# Designing an antibody against a DUF3221 protein

The target was a DUF3221 domain-containing protein from Eubacteriales, possibly one domain of a larger protein. Its site comprised several strands and adjoining loops, against which an antibody Fv was varied.

Target sequence: MKKLLMLISIISLFTVGCTSNNSNEKGKIDIRGKVTSINIDGDNSTILVEGKLEDDTNYDEAYITITKDTKIQKYDMDDSFNSSELELGFIVEVIFEGPVKETSPAQGTAKVLKIISE

Starting antibody: VH: EVQLVESGGGLVKPGGSLRLSCAASGFNFSRQFMNWVRQAPGKGLEWVGRIRRKSYGNPTDYAAPVKGRFTISRDDSKNTLYLQMNSLKSEDTAVYYCTTNLVEFDPFREYSYWGQGTLVTVSS VL: QSVLTQPPSVSGAPGQRVTISCTGSSSNIGVGPGVYWYQQLPGTAPKLIIYGDNKRPSGVPDRFSASKSGPSASLAITGLQAEDEADYYCQSEDYSVPISWVFGTGTKVTVL

Predicted complex (target, then binder):
């Protein structure tokens, strides 16, 4: 469990850093902000996250797709959470999977979503 | 109603300069990325460049043929986008459009708004 | 400069189906961020008819549809009408550095 989580975290950090055109920095969080909208569409959920551009983030606002493959975490706990447990007002940190569409808000698919405040 | 209105086009000799303006209304200009796209007579659409919004520091990106010669800027207090064109060449002859994509959430919608364009002719 | 390749022209009789191909690469369409399609009537600015690979804006008839497979996209017009005679362009983001927009070479649709 620890080794697998460490490997997943390392892979996530490298993947995010390699796919972003916004920075040469690695290990960055793509967006940190408040969930201000949630929409369920079939097997996927989409959320709107609104925050501020910070030193360790790449986007201030994003429309984010959550899939079956998205890892949802709470406060660095080992437990996995279901996307149905997301609620308006949560503060989240998101690392995107793959390319980010550079609209305003940005559009991306979540690889990892961490709930850091409820 | 969203409107984009370009102005400042005209005839200019090679090596000359021209500044285009794009007046925006009907949306929150300061929250949008803005793009310039051009179309040479009888030809296709070609992206010129983009300016992001103030919350990102207004960074700009340019297509290779114009980089170093064209400068995109914005004045959010006037809802106006600018394109400064220097060292103009005959291949810069085109109709120039400003354009932006607006995104709504719930339901998700994208909209694309374009001005009607302003003609720049670079000729001896 | 990257471009998306489209046939120069396609034609069909009223009521027929025409398709327009748009071939890109692994740095643009193939990355999967969403393909846009525009209709341009003579003397006018482009009008968005498809976003997000296959979604229609409000007011665009359902006889317009689109799809994407790998680095390629396709626009279909069924029930072809005289008013569909126009130039059509695909567009994608290109994720080479810097991130840019790339347009297709354009396709003239002629209604016979």
């Amino acid at each position: 469990m620890k080794k697998l989580l460490m490997l997943i975290s390392i892979i996530s950090l490298f993947t995010v850093g390699c796919t972003s055109n916004n920075s040469n920095e690695k290990g960055k969080i793509d967006i940190r902000g408040k969930v201000t909208s949630i929409n369920i569409d079939g097997d996927n959920s989409t959320i709107l996250v609104e925050g501020k551009l910070e030193d360790d983030t790449n986007y201030d606002e994003a429309y984010i797709t959550i899939t079956k493959d998205t890892k949802i975490q709470k406060y660095d706990m080992d437990d996995s959470f279901n996307s149905s447990e997301l609620e308006l007002g949560f503060i989240v940190e998101v690392i995107f999977e793959g390319p980010v569409k550079e609209t305003s808000p940005a559009q991306g698919t979540a690889k990892v979503l961490k709930i850091i405040s409820e | 109603e969203v409107q984009l209105v370009e102005s400042g086009g005209g005839l200019v000799k090679p090596g000359g300069s021209l500044r285009l303006s794009c007046a925006a209304s009907g949306f929150n200009f300061s929250r949008q990325f803005m793009n310039w796209v051009r179309q040479a007579p009888g030809k296709g659409l070609e992206w010129v460049g983009r300016i992001r919004r103030k919350s990102y520091g207004n960074p700009t990106d340019y297509a290779a043929p114009v980089k170093g010669r064209f400068t995109i800027s914005r004045d959010d207090s006037k809802n106006t986008l600018y394109l400064q064109m220097n060292s103009l060449k005959s291949e810069d002859t085109a109709v120039y459009y400003c354009t932006t994509n607006l995104v709504e959430f719930d339901p998700f919608r994208e909209y694309s708004y374009w001005g009607q364009g302003t003609l720049v002719t670079v000729s001896s | 400069q990257s471009v998306l390749t489209q046939p120069p022209s396609v034609s069909g009789a009223p009521g027929q189906r025409v398709t327009i191909s748009c071939t890109g690469s692994s740095s643009n369409i193939g990355v999967g961020p969403g393909v846009y399609w525009y209709q341009q009537l003579p003397g006018t600015a482009p009008k968005l008819i498809i976003y997000g690979d296959n979604k229609r804006p409000s007011g665009v008839p359902d006889r317009f549809s689109a799809s994407k497979s790998g680095p390629s996209a396709s626009l279909a017009i069924t029930g072809l009408q005289a008013e569909d005679e126009a130039d059509y362009y695909c567009q994608s983001e290109d994720y080479s550095v810097p991130i840019s927009w790339v347009f297709g070479t354009g396709t003239k649709v002629t209604v016979l």

Every structure and binding outcome described here was predicted by computation, not measured.

Residues are numbered sequentially along each chain. Antibody residues are always marked heavy or light, and unmarked residues belong to the target. Each design was built on the best so far, called the baseline, and compared with it.

## The Lys101 loop and the acidic patch at Asp60

Design 1, light Y95S/I99L, changed a tyrosine that contacted Pro99 and Val100 and an isoleucine that lay against Glu102. In short, the prediction was weaker binding. The leucine still met Glu102, but the serine reached only Pro99. Losing the packing and backbone hydrogen bond at Val100 may have mattered, although the pose also shifted.

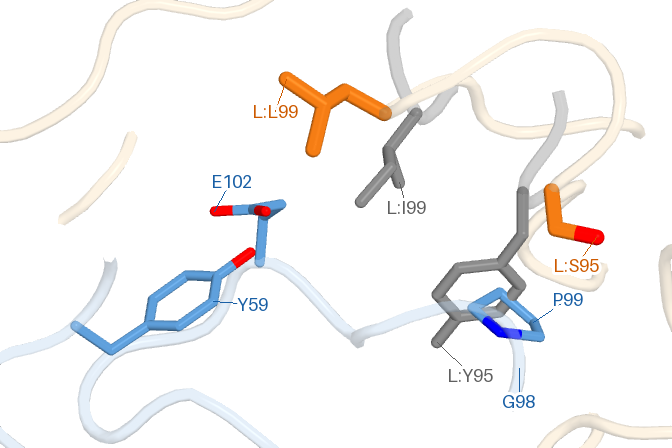
Light Y95S/I99L near target Pro99 and Glu102, with the old antibody overlaid on the new pose (old side chains gray, new ones orange, target residues blue). Only one of the repeated predictions is pictured each time, with dashes for its possible hydrogen bonds; the text follows the consensus of the predictions, so the two can differ.

Design 2, heavy R53Y/light G32D, replaced an arginine that bonded to Asp60, Glu61 and Ser104 and a glycine with no steady contact. Per the model, the pair probably raised affinity, and it became the baseline. The tyrosine held only Asp60, while the aspartate formed a salt bridge with Lys101, replacing one from heavy Glu110. Light Pro33 and light Gly34 also engaged that lysine, and this fuller enclosure may explain the gain.

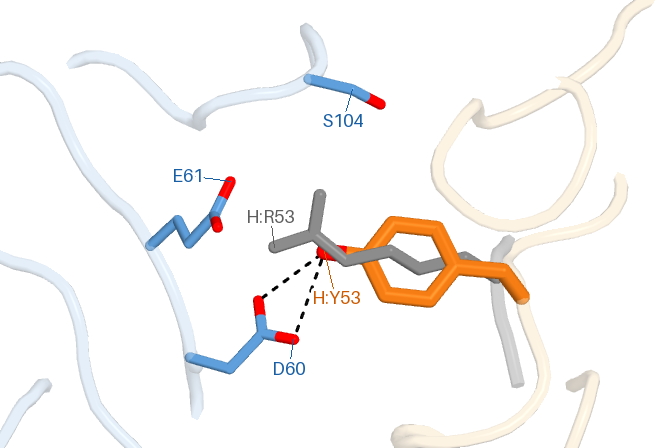
Heavy R53Y near target Asp60, Glu61 and Ser104, with the old antibody overlaid on the new pose.

## The strands around Tyr63

Design 3, heavy Y53R/F105G, reverted the tyrosine at Asp60 and removed a phenylalanine resting on Leu48 and Tyr63. The modelled complex bound more tightly than the baseline, and both substitutions were kept. The arginine regained its bonds to Asp60, Glu61 and Ser104, and the glycine backbone hydrogen-bonded to Tyr63. Restored charge pairing, a more flexible loop or both could have helped.

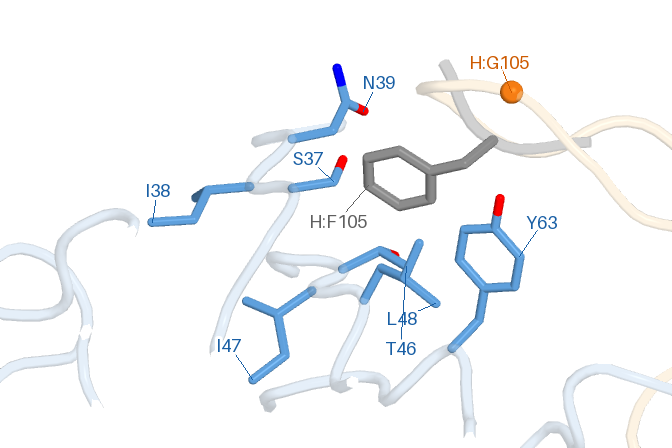
Heavy F105G near target Thr46, Leu48 and Tyr63.

Design 4, heavy P107Y/F108W, altered a proline against Asn39 and a phenylalanine against Thr46, Tyr63 and Gln107. By the model's reckoning, this was a far weaker binder than the baseline. The tyrosine found no steady partner, and the tryptophan traded Gln107 for Asn39 and Ile47. The loop may have needed proline's rigidity or had trouble accommodating larger rings.

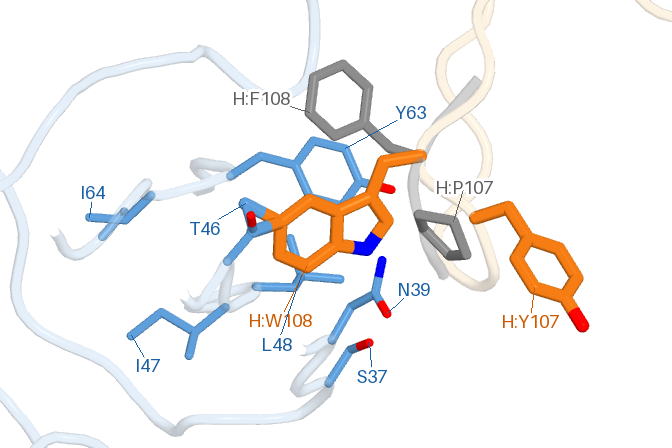
Heavy P107Y/F108W near target Asn39, Thr46 and Tyr63.

## The loop from Pro99 to Ser104

Design 5, light Y36W/Y95N, replaced two tyrosines touching Lys101, the second also covering Pro99 and Val100. Carrying these substitutions, the predicted complex appeared less stable than the baseline. The tryptophan added Thr103, but the asparagine retained only Pro99. As in design 1, a smaller residue at light 95 covered less of the loop, a plausible cause.

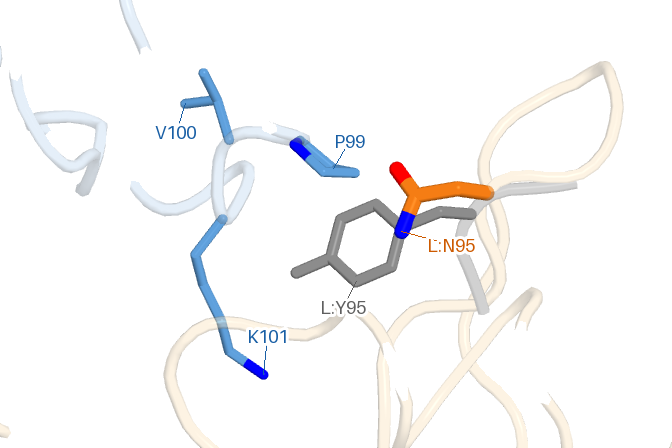
Light Y95N near target Pro99, Val100 and Lys101.

Design 6, heavy R52G/P107T, changed an arginine salt-bridged to Glu102 and the proline against Asn39. The computed verdict was much worse binding. Neither replacement made a steady contact, although heavy Arg50 took over the salt bridge. Adding glycine and removing proline may have loosened both loops.

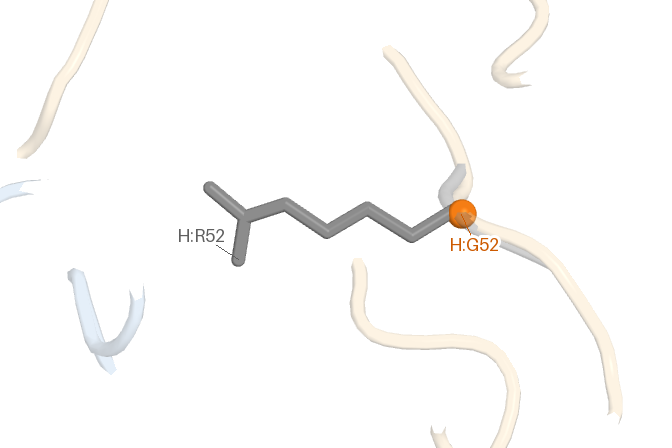
Heavy R52G, with the old antibody overlaid on the new pose and no target residue near enough to draw.

Design 7, heavy R31F/F33M, replaced an arginine bonded to Glu61 and Ser104 and a phenylalanine spanning Glu102 to Ser104. According to the model, affinity probably fell. Heavy Phe31 only grazed Ser104, and heavy Met33 made just a backbone hydrogen bond to it. The lost Glu61 salt bridge and lost aromatic packing were both likely costs.

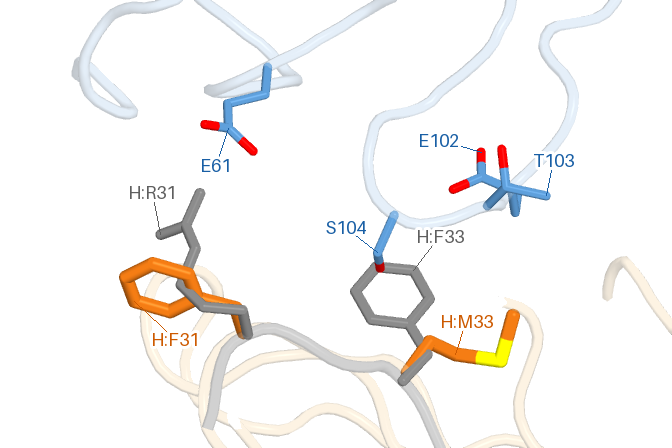
Heavy R31F/F33M near target Glu61, Glu102, Thr103 and Ser104.

Design 8, heavy S55G/light E93K, changed a serine hydrogen-bonded to Asp60 and a glutamate that touched Lys101 and bonded to the Glu102 backbone. The complex was predicted to bind far less tightly than the baseline. No reliable pose emerged, so new contacts could not be assigned. Repulsion between the new lysine and Lys101 was one possibility.

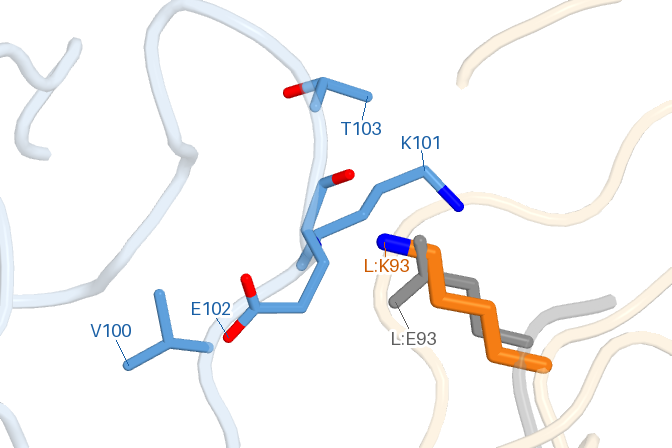
Light E93K near target Lys101 and Glu102, with the variant overlaid on the earlier pose.

Design 9, heavy R52Y/E104V, replaced the arginine paired with Glu102 and a glutamate that merely brushed Tyr63. The model judged it about as good a binder as the baseline, which stayed in place. The tyrosine hydrogen-bonded to Glu102, and the valine remained peripheral. A neutral hydrogen bond could apparently stand in for this salt bridge.

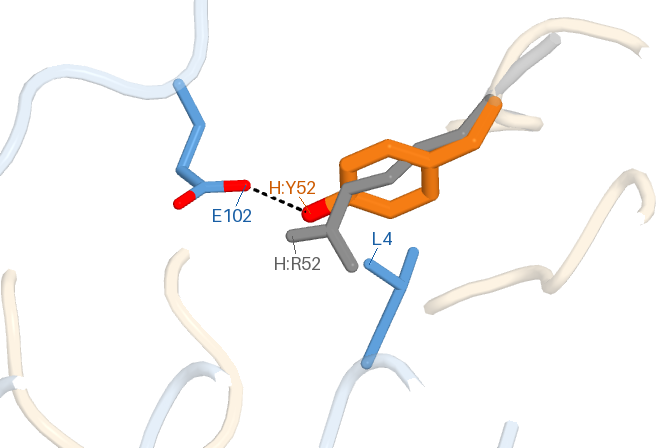
Heavy R52Y near target Leu4 and Glu102, with the old antibody overlaid on the new pose.

Design 10, heavy N58Y/light I99Y, changed an asparagine without steady contacts and the isoleucine against Glu102. With both tyrosines, the modelled complex appeared more stable, and it became the baseline. Light Tyr99 lay against Glu102, heavy Tyr58 made no lasting contact, and the Glu102 salt bridge passed from heavy Arg52 to heavy Arg50. These contacts did not clearly explain the gain, and neither substitution was tested alone.

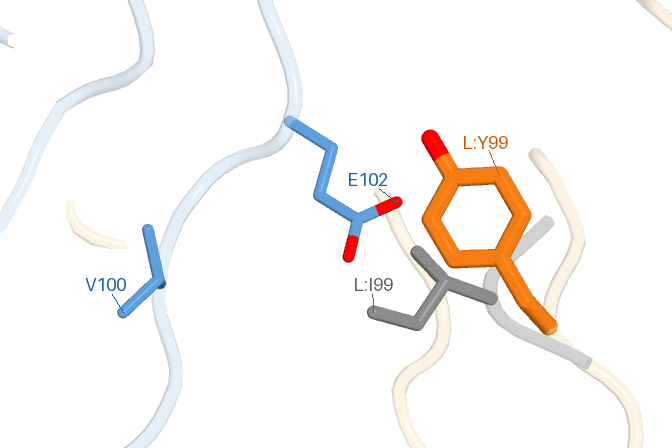
Light I99Y near target Val100 and Glu102.

Design 11, heavy E104G/light P33V, altered the glutamate skimming Tyr63 and a proline against Lys101. Put briefly, worse binding was expected. The valine contacted Pro99 and Lys101, but the lysine's salt bridge moved from light Asp32 to heavy Glu110, and heavy Gly105 lost its bond to Tyr63. Greater backbone freedom may have unsettled both loops.

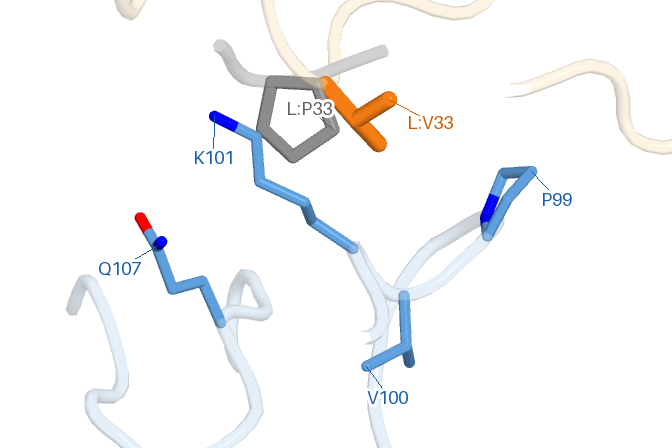
Light P33V near target Pro99, Val100 and Lys101.

Design 12, heavy Q32N/F33Y, changed a glutamine with no steady partner and the phenylalanine spanning Glu102 to Ser104. The model indicated that the pair probably lowered affinity. The asparagine scarcely reached Ser104, the tyrosine lost that residue, and light Glu93 and light Tyr99 no longer packed against Glu102. The added hydroxyl may have disturbed a close fit.

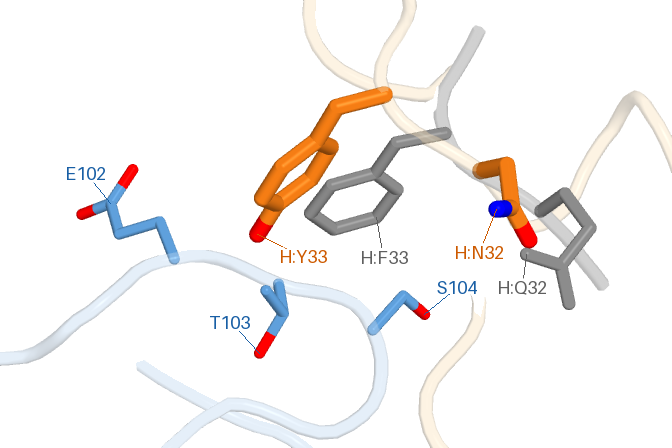
Heavy Q32N/F33Y near target Glu102, Thr103 and Ser104.

## Heavy CDR2 between Asp60 and Glu102

Design 13, heavy S55I/light Y36Q, replaced the serine bonded to Asp60 and a tyrosine against Lys101. The computed complex bound much less tightly than the baseline. The isoleucine touched Leu53 and Asp60 without a hydrogen bond, heavy Tyr56 lost part of its hold on Asp60, and the glutamine hardly met Lys101. Hydrophobic bulk beside a carboxylate and a less enclosed lysine could each have contributed.

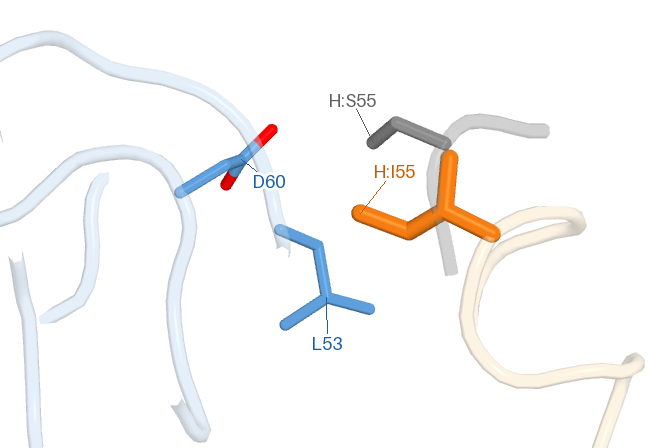
Heavy S55I near target Leu53 and Asp60.

Design 14, heavy R50L/V103F, changed the arginine now paired with Glu102 and a valine against Tyr63, Thr103 and Pro105. By the model's estimate, it bound about as well as the baseline, and it was not kept. The leucine made no steady contact, but heavy Arg52 resumed the salt bridge. The phenylalanine added Ser104 and Gln107 while its neighbours lost contacts with Tyr63 and Gln107, so gains and losses perhaps cancelled.

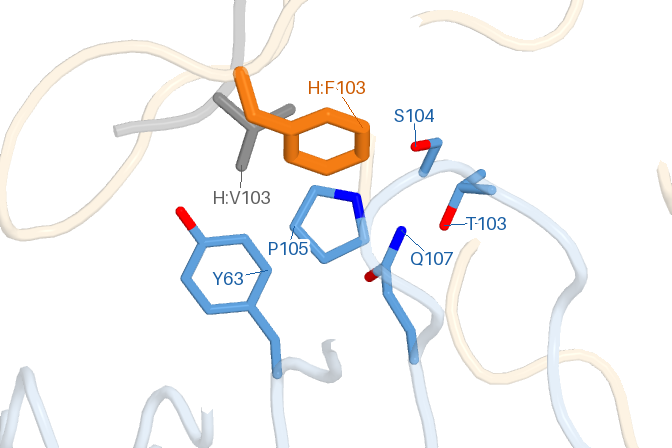
Heavy V103F near target Tyr63, Pro105 and Gln107.

Design 15, heavy Y56H/light E93R, replaced a tyrosine that covered Leu53 and Tyr59 and hydrogen-bonded to Asp60, along with the glutamate beside Lys101 and Glu102. Carrying this pair, the complex appeared less stable in the model. The histidine kept only Asp60, while the arginine left Lys101 and bonded to Glu102 and the Val100 backbone. Its new salt bridge seemingly did not repay the lost packing.

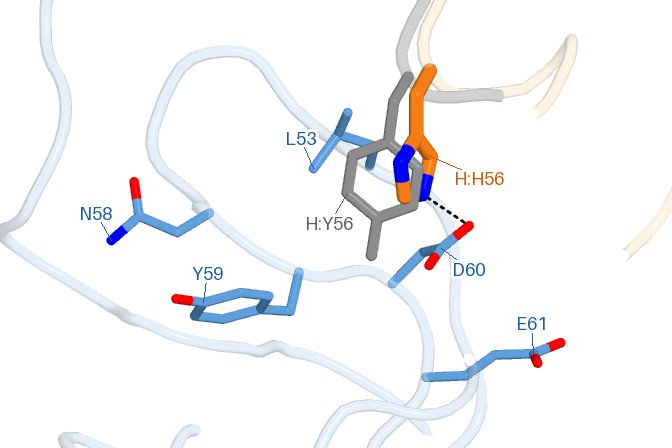
Heavy Y56H near target Leu53, Tyr59 and Asp60.

Design 16, heavy F33Y/Y56R, altered the phenylalanine over Glu102 to Ser104 and the tyrosine over Leu53, Tyr59 and Asp60. The prediction, in short, was far worse binding. Heavy Tyr33 retained only Glu102, while the arginine abandoned Leu53 and Asp60 and engaged Asn58, Tyr59 and Glu102. Heavy Ser55 also lost Asp60, suggesting that both aromatic anchors and their surroundings had been disrupted.

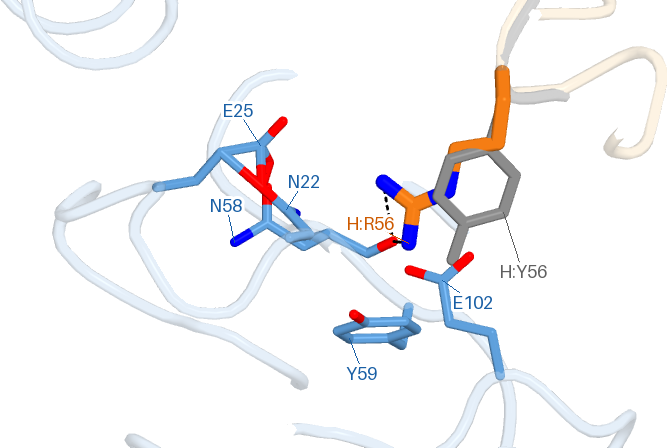
Heavy Y56R near target Asn58, Tyr59 and Glu102, with the old antibody overlaid on the new pose.

## The whole interface

The best overall was design 10, carrying heavy N58Y/F105G and light G32D/I99Y. It was predicted to bind far better than the starting antibody, and its interface was modelled with confidence.

Final antibody: VH: EVQLVESGGGLVKPGGSLRLSCAASGFNFSRQFMNWVRQAPGKGLEWVGRIRRKSYGYPTDYAAPVKGRFTISRDDSKNTLYLQMNSLKSEDTAVYYCTTNLVEGDPFREYSYWGQGTLVTVSS VL: QSVLTQPPSVSGAPGQRVTISCTGSSSNIGVDPGVYWYQQLPGTAPKLIIYGDNKRPSGVPDRFSASKSGPSASLAITGLQAEDEADYYCQSEDYSVPYSWVFGTGTKVTVL

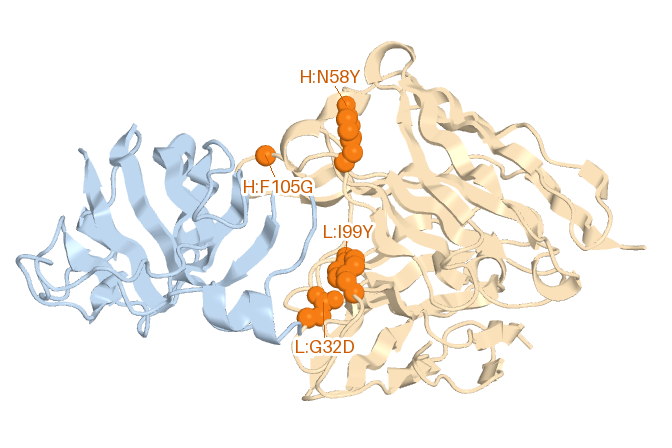
The final complex, with the target pale blue, the antibody pale orange and side chains that differ from the start as orange spheres.

The predictions favored complementary charges supported by aromatic packing. Lys101 was best served by light Asp32 and light Glu93, with light Pro33, light Tyr36 and light Tyr95 around it. Glu102 suited a polar partner, usually arginine at heavy 50 or heavy 52, flanked by heavy Phe33 and light Tyr99. The acidic Asp60 and Glu61 suited heavy Arg53 and heavy Arg31, with hydrogen bonds to Asp60 from heavy Ser55 and heavy Tyr56. Over the strands, the favored loop combined heavy Gly105, heavy Pro107 and heavy Phe108.

Because substitutions came in pairs, preferences at single positions remain inferences. With that caution, the predictions argued against shrinking light Tyr95, placing positive charge at light 93, adding hydrophobic bulk at heavy 55, or replacing heavy Phe33, heavy Tyr56 or either contacting proline.